# An antibody Fv against a DUF2470 domain protein

The starting design is an antibody Fv that sits against a mostly helical face of a DUF2470 domain-containing protein from an unclassified Picosynechococcus.

Target sequence: MSEIITSAVSDRICNHMNKDHGDAVLLYAKHFGQCHRAEAAKMLSLDETGMALEVTDTTGTEAVRIPFPKTLANAKEAHTVLVEMMQAAQGNPT

Starting design: VH: EVQLVQSGAEVKKPGESLKISCKGSGYSSTFYSFGWVRQMPGKGLEWMGIIDPDFSLIFYSPSFQGQVTISADKSITTAYLQWSSLKASDTAMYYCARLDDNWEHRSLHWGQGTLVTVSS VL: DIVMTQTPLSSPVTLGQPASISCRSSQSLLDEYGINNLYWLQQRPGQPPRLLIYDGSNRDSGVPDRFSGSGAGTDFTLKISRVEAEDVGVYYCMQSLQWPYTFGGGTKVEIK

Modelled complex:
């Protein structure tokens, strides 16, 4: 189904975000996923419509789906949308 | 194509402050970070720190934590390395580097280097 | 910190002959996505470093095919099939698996 975002592309984006941008992934979980008590988060995958996160707090770990504000037209838009979502979450903290 | 241009060589005295720059060209929507690498005279390479301006993330290598400040101005795609009080042991070549990671490949681009000489 | 050990420290080579440089890491550089997080760099005398190989075996754009990278996990090799005068310099491996990123000590390639 996700021909625009292949599993290989998803893996590379998730690798990058989890390796170097863990604070941003946690922010997505807290702000857009409403996971207010989250202590850690990991990006599991993404496609053109959103991302799947693994969110951890003191009670355990759960999977959370966060939709993008738009359907991505290509893989390059994933970077743009992820930066925009991080900036929106920082500008409008929950 | 990504191109990194660093500020010019500096001759300084111990105790002086210094801020050197690295301007990137080639605007990109790829995942990237800037970093600073020190090469002491006749020695190898060592990472000092890395910054992702889009995500506002900064990491320092342990031996440089508290010794320098790394910053960026993403509006002009420029990274900075800054000392509040230089030491003679800071005499070295300082390279900026840009690490890119996109869905197809990884790349690593290097500036021309900034020679910093600190002497009495 | 991941320790990167390069051998040899110096590799004098007759022009046109092969050179081989080894890099070993203190832990596996293979990540959960199947990528070996290793770079090979060339630093010619008086010049900044230049990327040769990324992800252990992939040649960067514009790098001559006489350069090849192989290996996985903890053991990596850079080969120059036929050394040319322009290949003189110091070669470094570098891991990017975890911060701080670390370099090998360097291998000086020179024409004898």
């Amino acid at each position: 189904m996700s021909e625009i975002i292949t599993s290989a592309v998803s893996d590379r984006i998730c690798n990058h975000m989890n390796k170097d941008h863990g604070d941003a992934v946690l922010l997505y979980a807290k702000h857009f996923g409403q996971c207010h008590r989250a202590e850690a988060a990991k990006m599991l995958s993404l496609d053109e419509t959103g991302m799947a996160l693994e969110v951890t707090d003191t009670t355990g770990t759960e999977a959370v789906r966060i939709p993008f504000p738009k359907t991505l037209a290509n893989a390059k838009e994933a970077h743009t949308v992820l930066v925009e979502m991080m900036q929106a979450a920082q500008g409008n903290p929950t | 194509e990504v191109q990194l241009v660093q500020s010019g060589a500096e001759v300084k005295k111990p105790g002086e402050s210094l801020k050197i720059s690295c301007k990137g060209s080639g605007y990109s929507s790829t995942f990237y970070s800037f970093g600073w690498v020190r090469q002491m005279p006749g020695k190898g390479l060592e990472w000092m720190g890395i910054i992702d301006p889009d995500f506002s993330l900064i990491f320092y290598s342990p031996s440089f934590q508290g010794q320098v400040t790394i910053s960026a101005d993403k509006s002009i795609t420029t990274a900075y390395l800054q000392w509040s009080s230089l030491k003679a042991s800071d005499t070295a070549m300082y390279y900026c580097a840009r690490l890119d990671d996109n869905w197809e490949h990884r790349s690593l681009h290097w500036g021309q280097g900034t020679l910093v000489t600190v002497s009495s | 910190d991941i320790v990167m050990t390069q051998t040899p420290l110096s590799s004098p080579v007759t022009l046109g002959q092969p050179a081989s440089i080894s890099c070993r890491s203190s832990q596996s550089l293979l990540d959960e996505y199947g990528i070996n997080n290793l770079y090979w760099l060339q630093q010619r005398p008086g010049q900044p470093p230049r990327l040769l190989i990324y992800d252990g075996s992939n040649r960067d754009s514009g790098v001559p095919d006489r350069f090849s990278g192989s290996g996985a996990g903890t053991d990596f090799t850079l080969k120059i099939s036929r050394v040319e005068a322009e290949d003189v310099g110091v070669y470094y491996c570098m891991q990017s698996l975890q911060w701080p990123y670390t370099f090998g000590g360097g291998t000086k390639v020179e024409i004898k």

All structures and outcomes here come from computational prediction, and none has been measured in an assay. Binder residues are marked HC (heavy chain) or LC (light chain), and unmarked residues belong to the target. Numbering runs sequentially along each chain, without an antibody scheme.

HC Phe31 rests on Ile13, His16, Met17 and His79, while HC Phe55 covers a largely hydrophobic patch including Met17, Leu82, Val83 and Met86. HC Asp52 hydrogen-bonds to His21, and HC Trp103 lies against Val9, Ala75 and Lys76. The light chain reaches Asp11, Asn15, Lys19 and Lys42, among others. Each variant is compared with its parent, the best design up to that point.

## HC Asp101 to Phe and LC Ser96 to Asp

What happens when CDR-H3 trades an acid for a ring and CDR-L3 gains an acid? With HC Asp101 to Phe and LC Ser96 to Asp, the variant is predicted to bind more weakly. In the parent, HC Asp101 forms a salt bridge with Arg12, and the backbone of LC Ser96 hydrogen-bonds to Lys19. The variant cannot be placed reliably on the target, so its contacts offer no explanation. The pair is set aside.

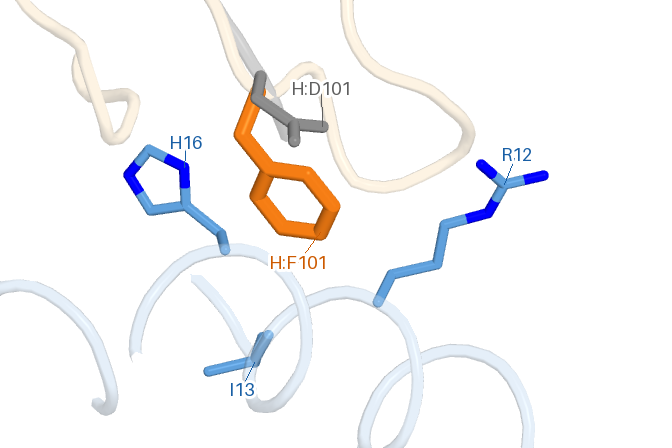
HC Asp101 to Phe near Arg12, Ile13 and His16, with the old side chain gray, the new one orange and target residues blue. Throughout, dashed lines are the polar contacts of just the one model drawn; the description keeps to bonds found in a majority of the models.

## LC Ser96 to Asp

What does LC Ser96 to Asp do alone? The modelled interaction gets stronger. The backbone hydrogen bond to Lys19 remains, and the new carboxylate adds a salt bridge to the same lysine, a likely source of the gain. Elsewhere, HC Asp101 picks up a hydrogen bond to His16. This mutation is carried forward, and its result points to HC Phe101 as the liability in the previous pair.

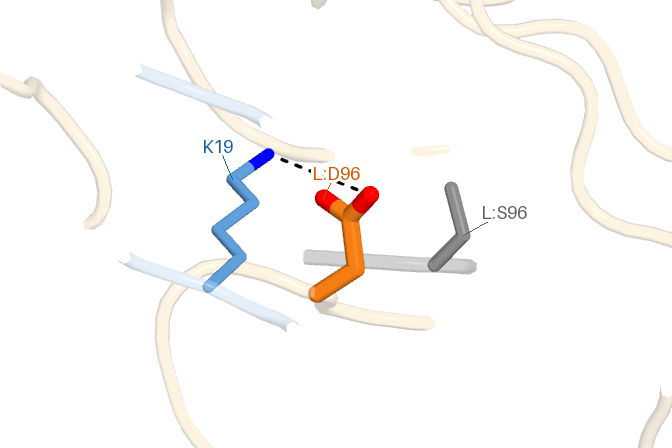
LC Ser96 to Asp beside the target's Lys19.

## HC Asn102 to Gln

Does the length of this CDR-H3 amide matter? Changing HC Asn102 to Gln weakens the modelled interaction. Either side chain only grazes Arg12, so direct contacts explain little. A hydrogen bond from HC Arg106 to His16 disappears, which may reflect a small rearrangement of the loop. HC Asn102 stays.

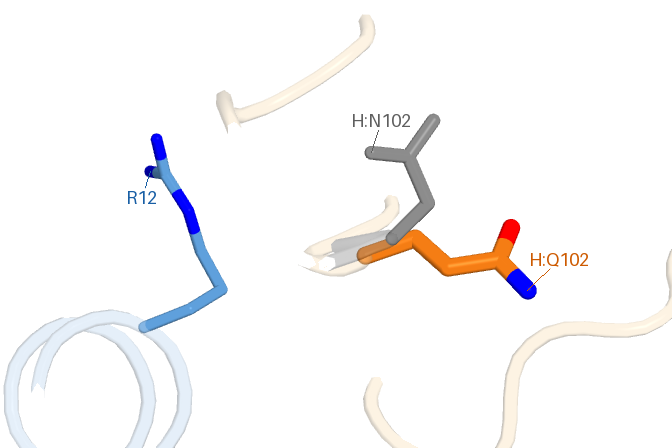
HC Asn102 to Gln, shown with the target's Arg12.

## HC Leu57 to Thr and HC His105 to Gly

How do smaller residues fare in CDR-H2 and CDR-H3? The variant with HC Leu57 to Thr and HC His105 to Gly is predicted to bind much more tightly. HC Leu57 lies against His21 and Met86 in the parent. Threonine gives up Met86 but stays on His21 and adds a hydrogen bond to it, something a leucine side chain cannot do. HC position 105 hardly meets Arg12 before or after.

The new bond is a plausible cause, although this variant cannot divide the credit. Both mutations are carried forward.

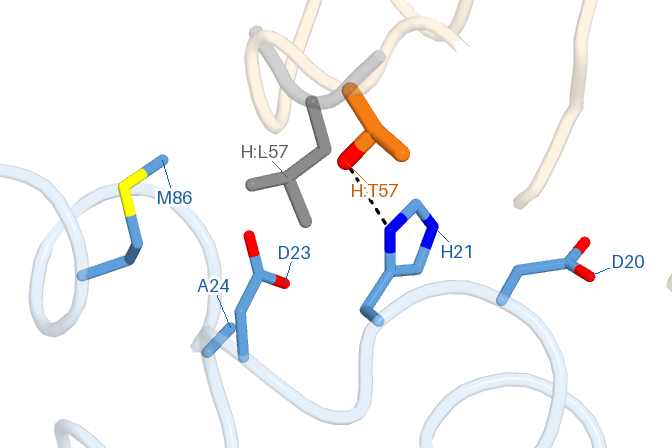
HC Leu57 to Thr among the target's Asp20, His21, Asp23, Ala24 and Met86.

## HC Asp52 to Gly

What follows from removing this CDR-H2 side chain? With HC Asp52 to Gly, the modelled interaction gets much weaker. The aspartate both rests against His21 and hydrogen-bonds to it, and glycine has no side chain for either job. That loss is the likely reason, though the variant yields no dependable pose to inspect. The parent is retained.

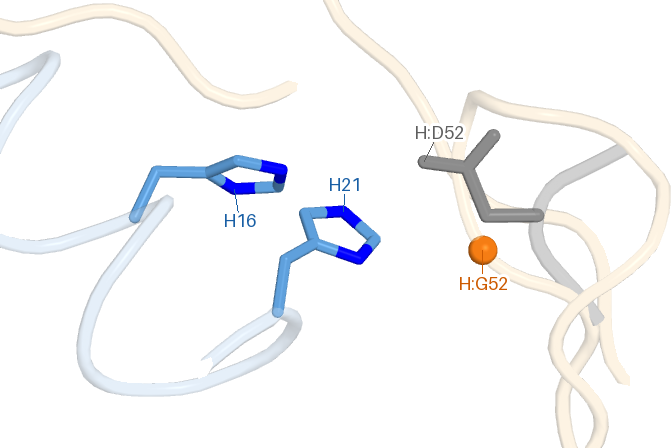
HC Asp52 to Gly near His16 and His21, with the variant laid onto the parent's pose.

## HC Phe31 to Ile and HC Asp101 to Phe

What if CDR-H1 gives up a ring while CDR-H3 receives one? Together, HC Phe31 to Ile and HC Asp101 to Phe give a variant predicted to bind far more weakly. Isoleucine still touches His16 and His79 but no longer reaches Ile13 or Met17. HC Phe101 leans on His16 without the aspartate's hydrogen bond. Lost hydrophobic contact and lost polar contact could both contribute, in unknown shares. Neither mutation is kept.

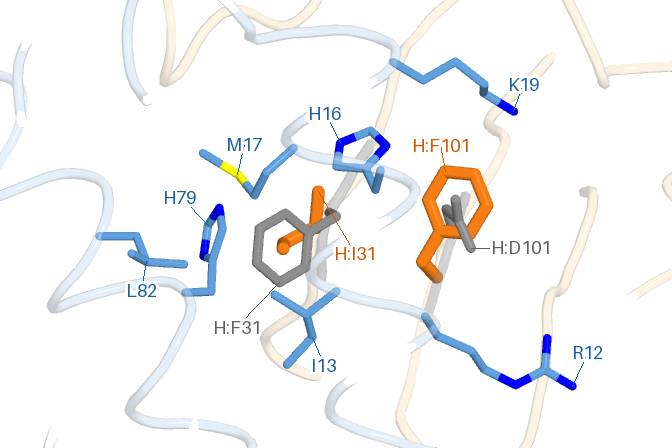
HC Phe31 to Ile and HC Asp101 to Phe, with target residues including Ile13, His16, Met17 and His79.

## HC Thr57 to Leu

What happens if leucine returns while HC Gly105 remains? Reverting HC Thr57 to Leu makes the modelled interaction much weaker. Leucine keeps the contact with His21 but loses the hydrogen bond. This isolates one half of the earlier pair: threonine matters in its own right, probably because its hydroxyl gives the histidine a polar partner. HC Thr57 stays.

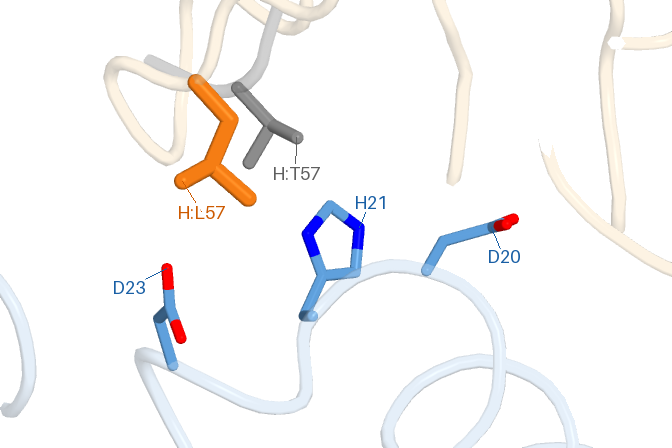
HC Thr57 to Leu next to the target's Asp20, His21 and Asp23.

## HC Asp52 to Asn

How does a neutral amide compare with an acid of similar shape? After HC Asp52 to Asn, the Fv is predicted to bind much more weakly. Asparagine makes no lasting contact with His21 or any other target residue, and the binder shifts. HC Phe31 slides off Ile13 and His16 onto His21, Val83 and Met86. Shape alone seems insufficient here, and the carboxylate may help hold the binder in register. The mutation is dropped.

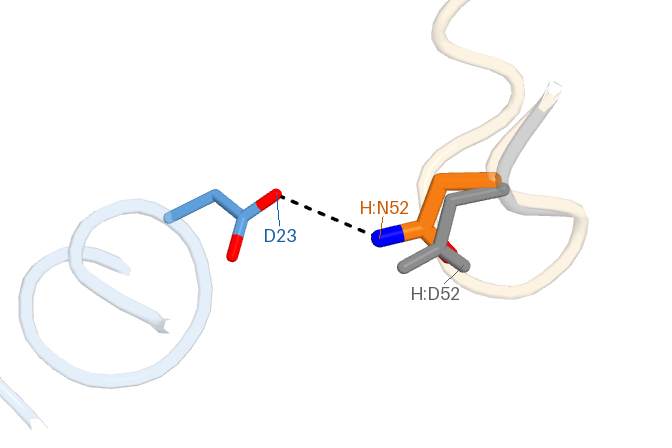
HC Asp52 to Asn near Asp23, with the parent laid onto the variant's pose.

## HC Trp103 to Asn

What does a small polar residue do in place of the CDR-H3 tryptophan? The modelled interaction gets weaker with HC Trp103 to Asn. The broad indole spans Val9, Ala75 and Lys76, whereas asparagine merely brushes Val9 and Arg12. New contacts from HC Ser33 and HC Phe59 to Asp20 apparently fail to make up for the uncovered surface. The tryptophan is retained.

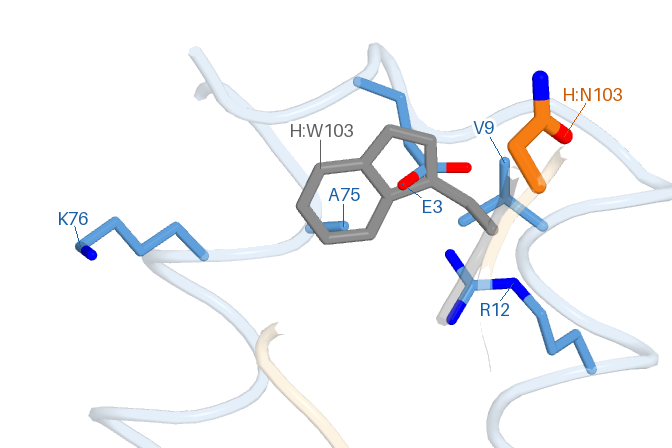
HC Trp103 to Asn with the target's Glu3, Val9, Arg12, Ala75 and Lys76.

## HC Phe55 to Pro

How does CDR-H2 respond to a proline? The HC Phe55 to Pro variant is predicted to bind far more weakly. The parent's ring nestles against Met17, His21, Leu82, Val83 and Met86. Proline offers much less surface and also constrains the backbone. Either could be responsible, but the variant's placement is too uncertain to tell. HC Phe55 stays.

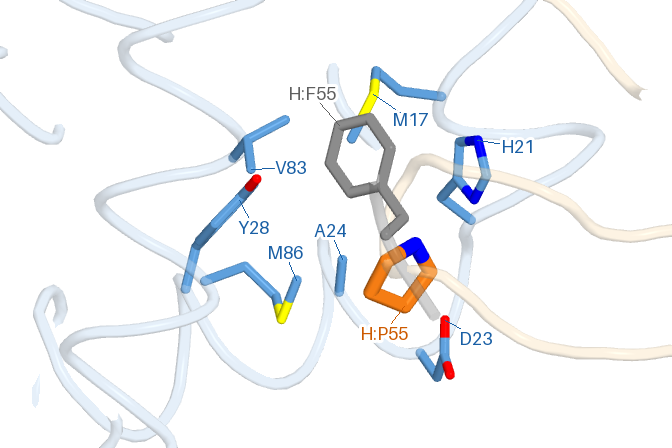
HC Phe55 to Pro near Met17, His21, Val83 and Met86, with the variant laid onto the parent's pose.

## HC Asn102 to Asp and LC Asp55 to Glu

What comes of adding an acid in CDR-H3 and lengthening one in CDR-L2? HC Asn102 to Asp with LC Asp55 to Glu leaves predicted binding about the same. Both original residues only skim Arg12 in the parent. HC Asp102 does likewise, and LC Glu55 has no consistent partner. HC Arg106 gains a salt bridge to Asp20 while HC Trp103 loses Lys76, changes that may offset each other. The pair is not adopted.

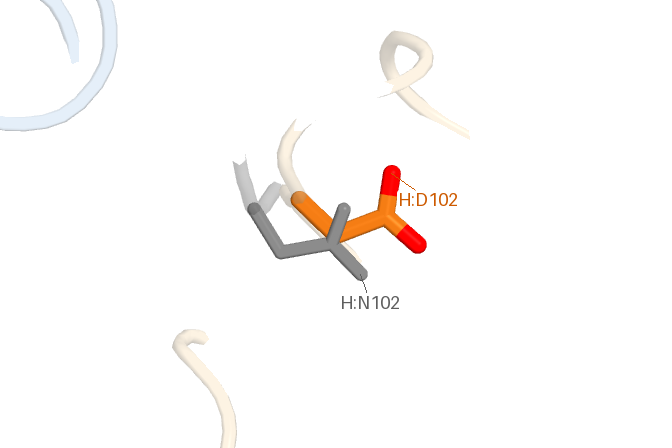
HC Asn102 to Asp, with no target residue close enough to be drawn.

## HC Asp52 to Ser

How does a short hydroxyl side chain do opposite His21? HC Asp52 to Ser weakens the modelled interaction, though less than glycine or asparagine does. Serine makes only glancing contact with His21, and the hydrogen bond is gone. All three replacements suggest a preference for the carboxylate, but the contacts do not settle why serine costs least. HC Asp52 remains.

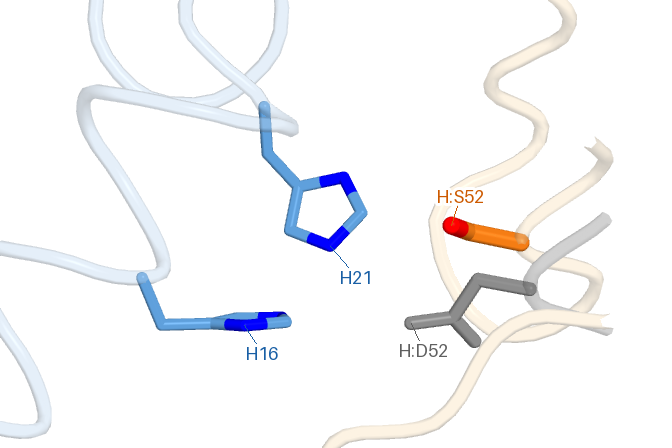
HC Asp52 to Ser beside the target's His16 and His21.

## HC Arg106 to Glu and LC Tyr33 to Val

What is the effect of a charge reversal in CDR-H3 and a smaller side chain in CDR-L1? With HC Arg106 to Glu and LC Tyr33 to Val, the modelled interaction is essentially unchanged. The arginine's positive charge no longer sits near Lys19, but the glutamate scarcely reaches Arg12. Valine touches Asp11 and Asn15 just as tyrosine does. The mutations may each be neutral or may cancel, and neither is kept.

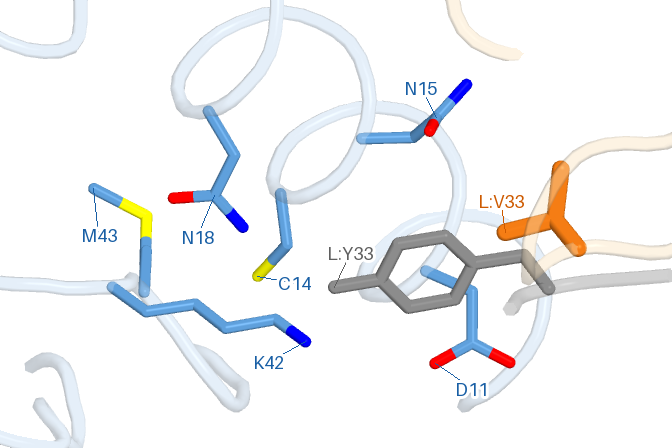
LC Tyr33 to Val, with target residues including Asp11, Cys14, Asn15 and Asn18.

## LC Tyr33 to Leu

And leucine at that CDR-L1 position? With LC Tyr33 to Leu alone, the Fv is predicted to bind more tightly. Leucine keeps Asp11 and Asn15 and also meets Arg12, while HC Phe59 comes to rest on Asp20. Longer than valine and less bulky than tyrosine, it may fit better against the carbon portions of these polar helix residues. The mutation is carried forward.

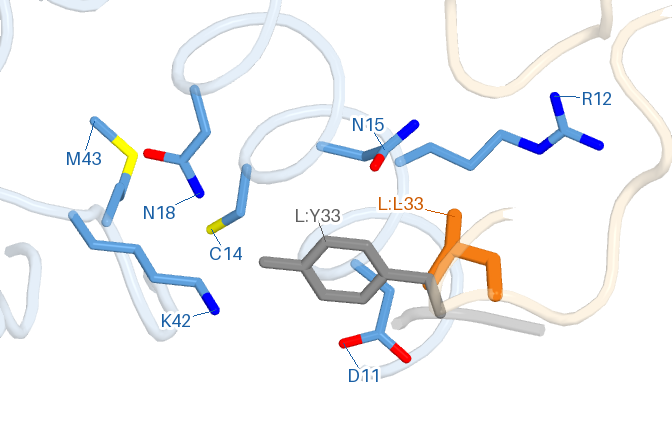
LC Tyr33 to Leu, with target residues including Asp11, Arg12 and Asn15.

## LC Leu97 to Asp

What does a second acid in CDR-L3 do? Predicted binding holds about level with LC Leu97 to Asp. Both side chains sit at the fringe of Lys19, and no new salt bridge forms. An opposite charge nearby seems to help only when positioned to pair, as LC Asp96 is. The parent stands.

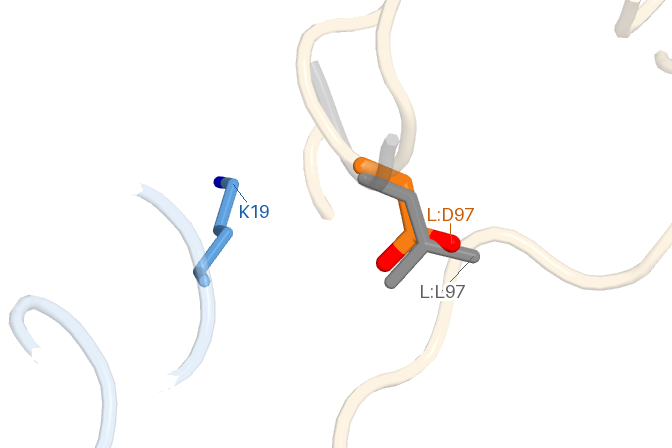
LC Leu97 to Asp near the target's Lys19.

## The resulting design

The best design of the series carries HC Leu57 to Thr, HC His105 to Gly, LC Tyr33 to Leu and LC Ser96 to Asp. It is predicted to bind much more tightly than the starting design, and its interface is modelled with confidence.

Final design: VH: EVQLVQSGAEVKKPGESLKISCKGSGYSSTFYSFGWVRQMPGKGLEWMGIIDPDFSTIFYSPSFQGQVTISADKSITTAYLQWSSLKASDTAMYYCARLDDNWEGRSLHWGQGTLVTVSS VL: DIVMTQTPLSSPVTLGQPASISCRSSQSLLDELGINNLYWLQQRPGQPPRLLIYDGSNRDSGVPDRFSGSGAGTDFTLKISRVEAEDVGVYYCMQDLQWPYTFGGGTKVEIK

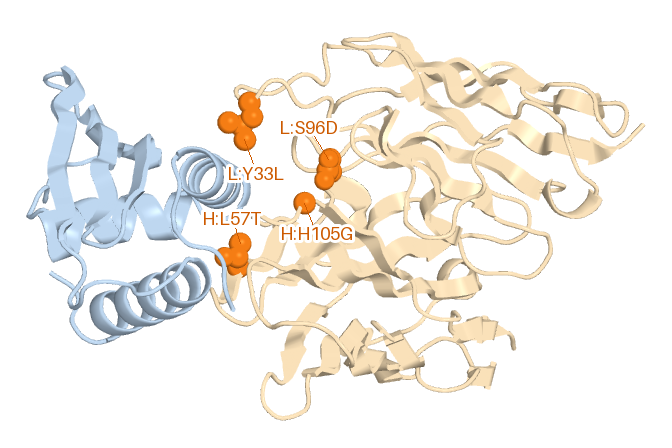
The whole final complex, with the target pale blue, the binder pale orange and side chains that differ from the start as orange spheres.

## What this target wants from a binder

The predictions favor large aromatic side chains on the target's hydrophobic patches: HC Phe55 over Met17, Leu82, Val83 and Met86, and HC Trp103 over Val9 and Ala75. HC Phe31, on Ile13 and Met17, probably belongs with them, although it is changed only as part of a pair.

They also favor well-placed polar partners. His21 takes hydrogen bonds from HC Asp52 and HC Thr57. Lys19 pairs with LC Asp96 and with HC Asp101, which also bonds to His16. Along Asp11, Arg12 and Asn15, a medium aliphatic side chain, LC Leu33, is preferred to tyrosine.

The predictions argue against shrinking the aromatic anchors, replacing HC Asp52 even with its amide, lengthening HC Asn102 to glutamine, or putting hydrophobic side chains at HC positions 57 and 101. Extra acids that merely graze the target bring no evident computed gain.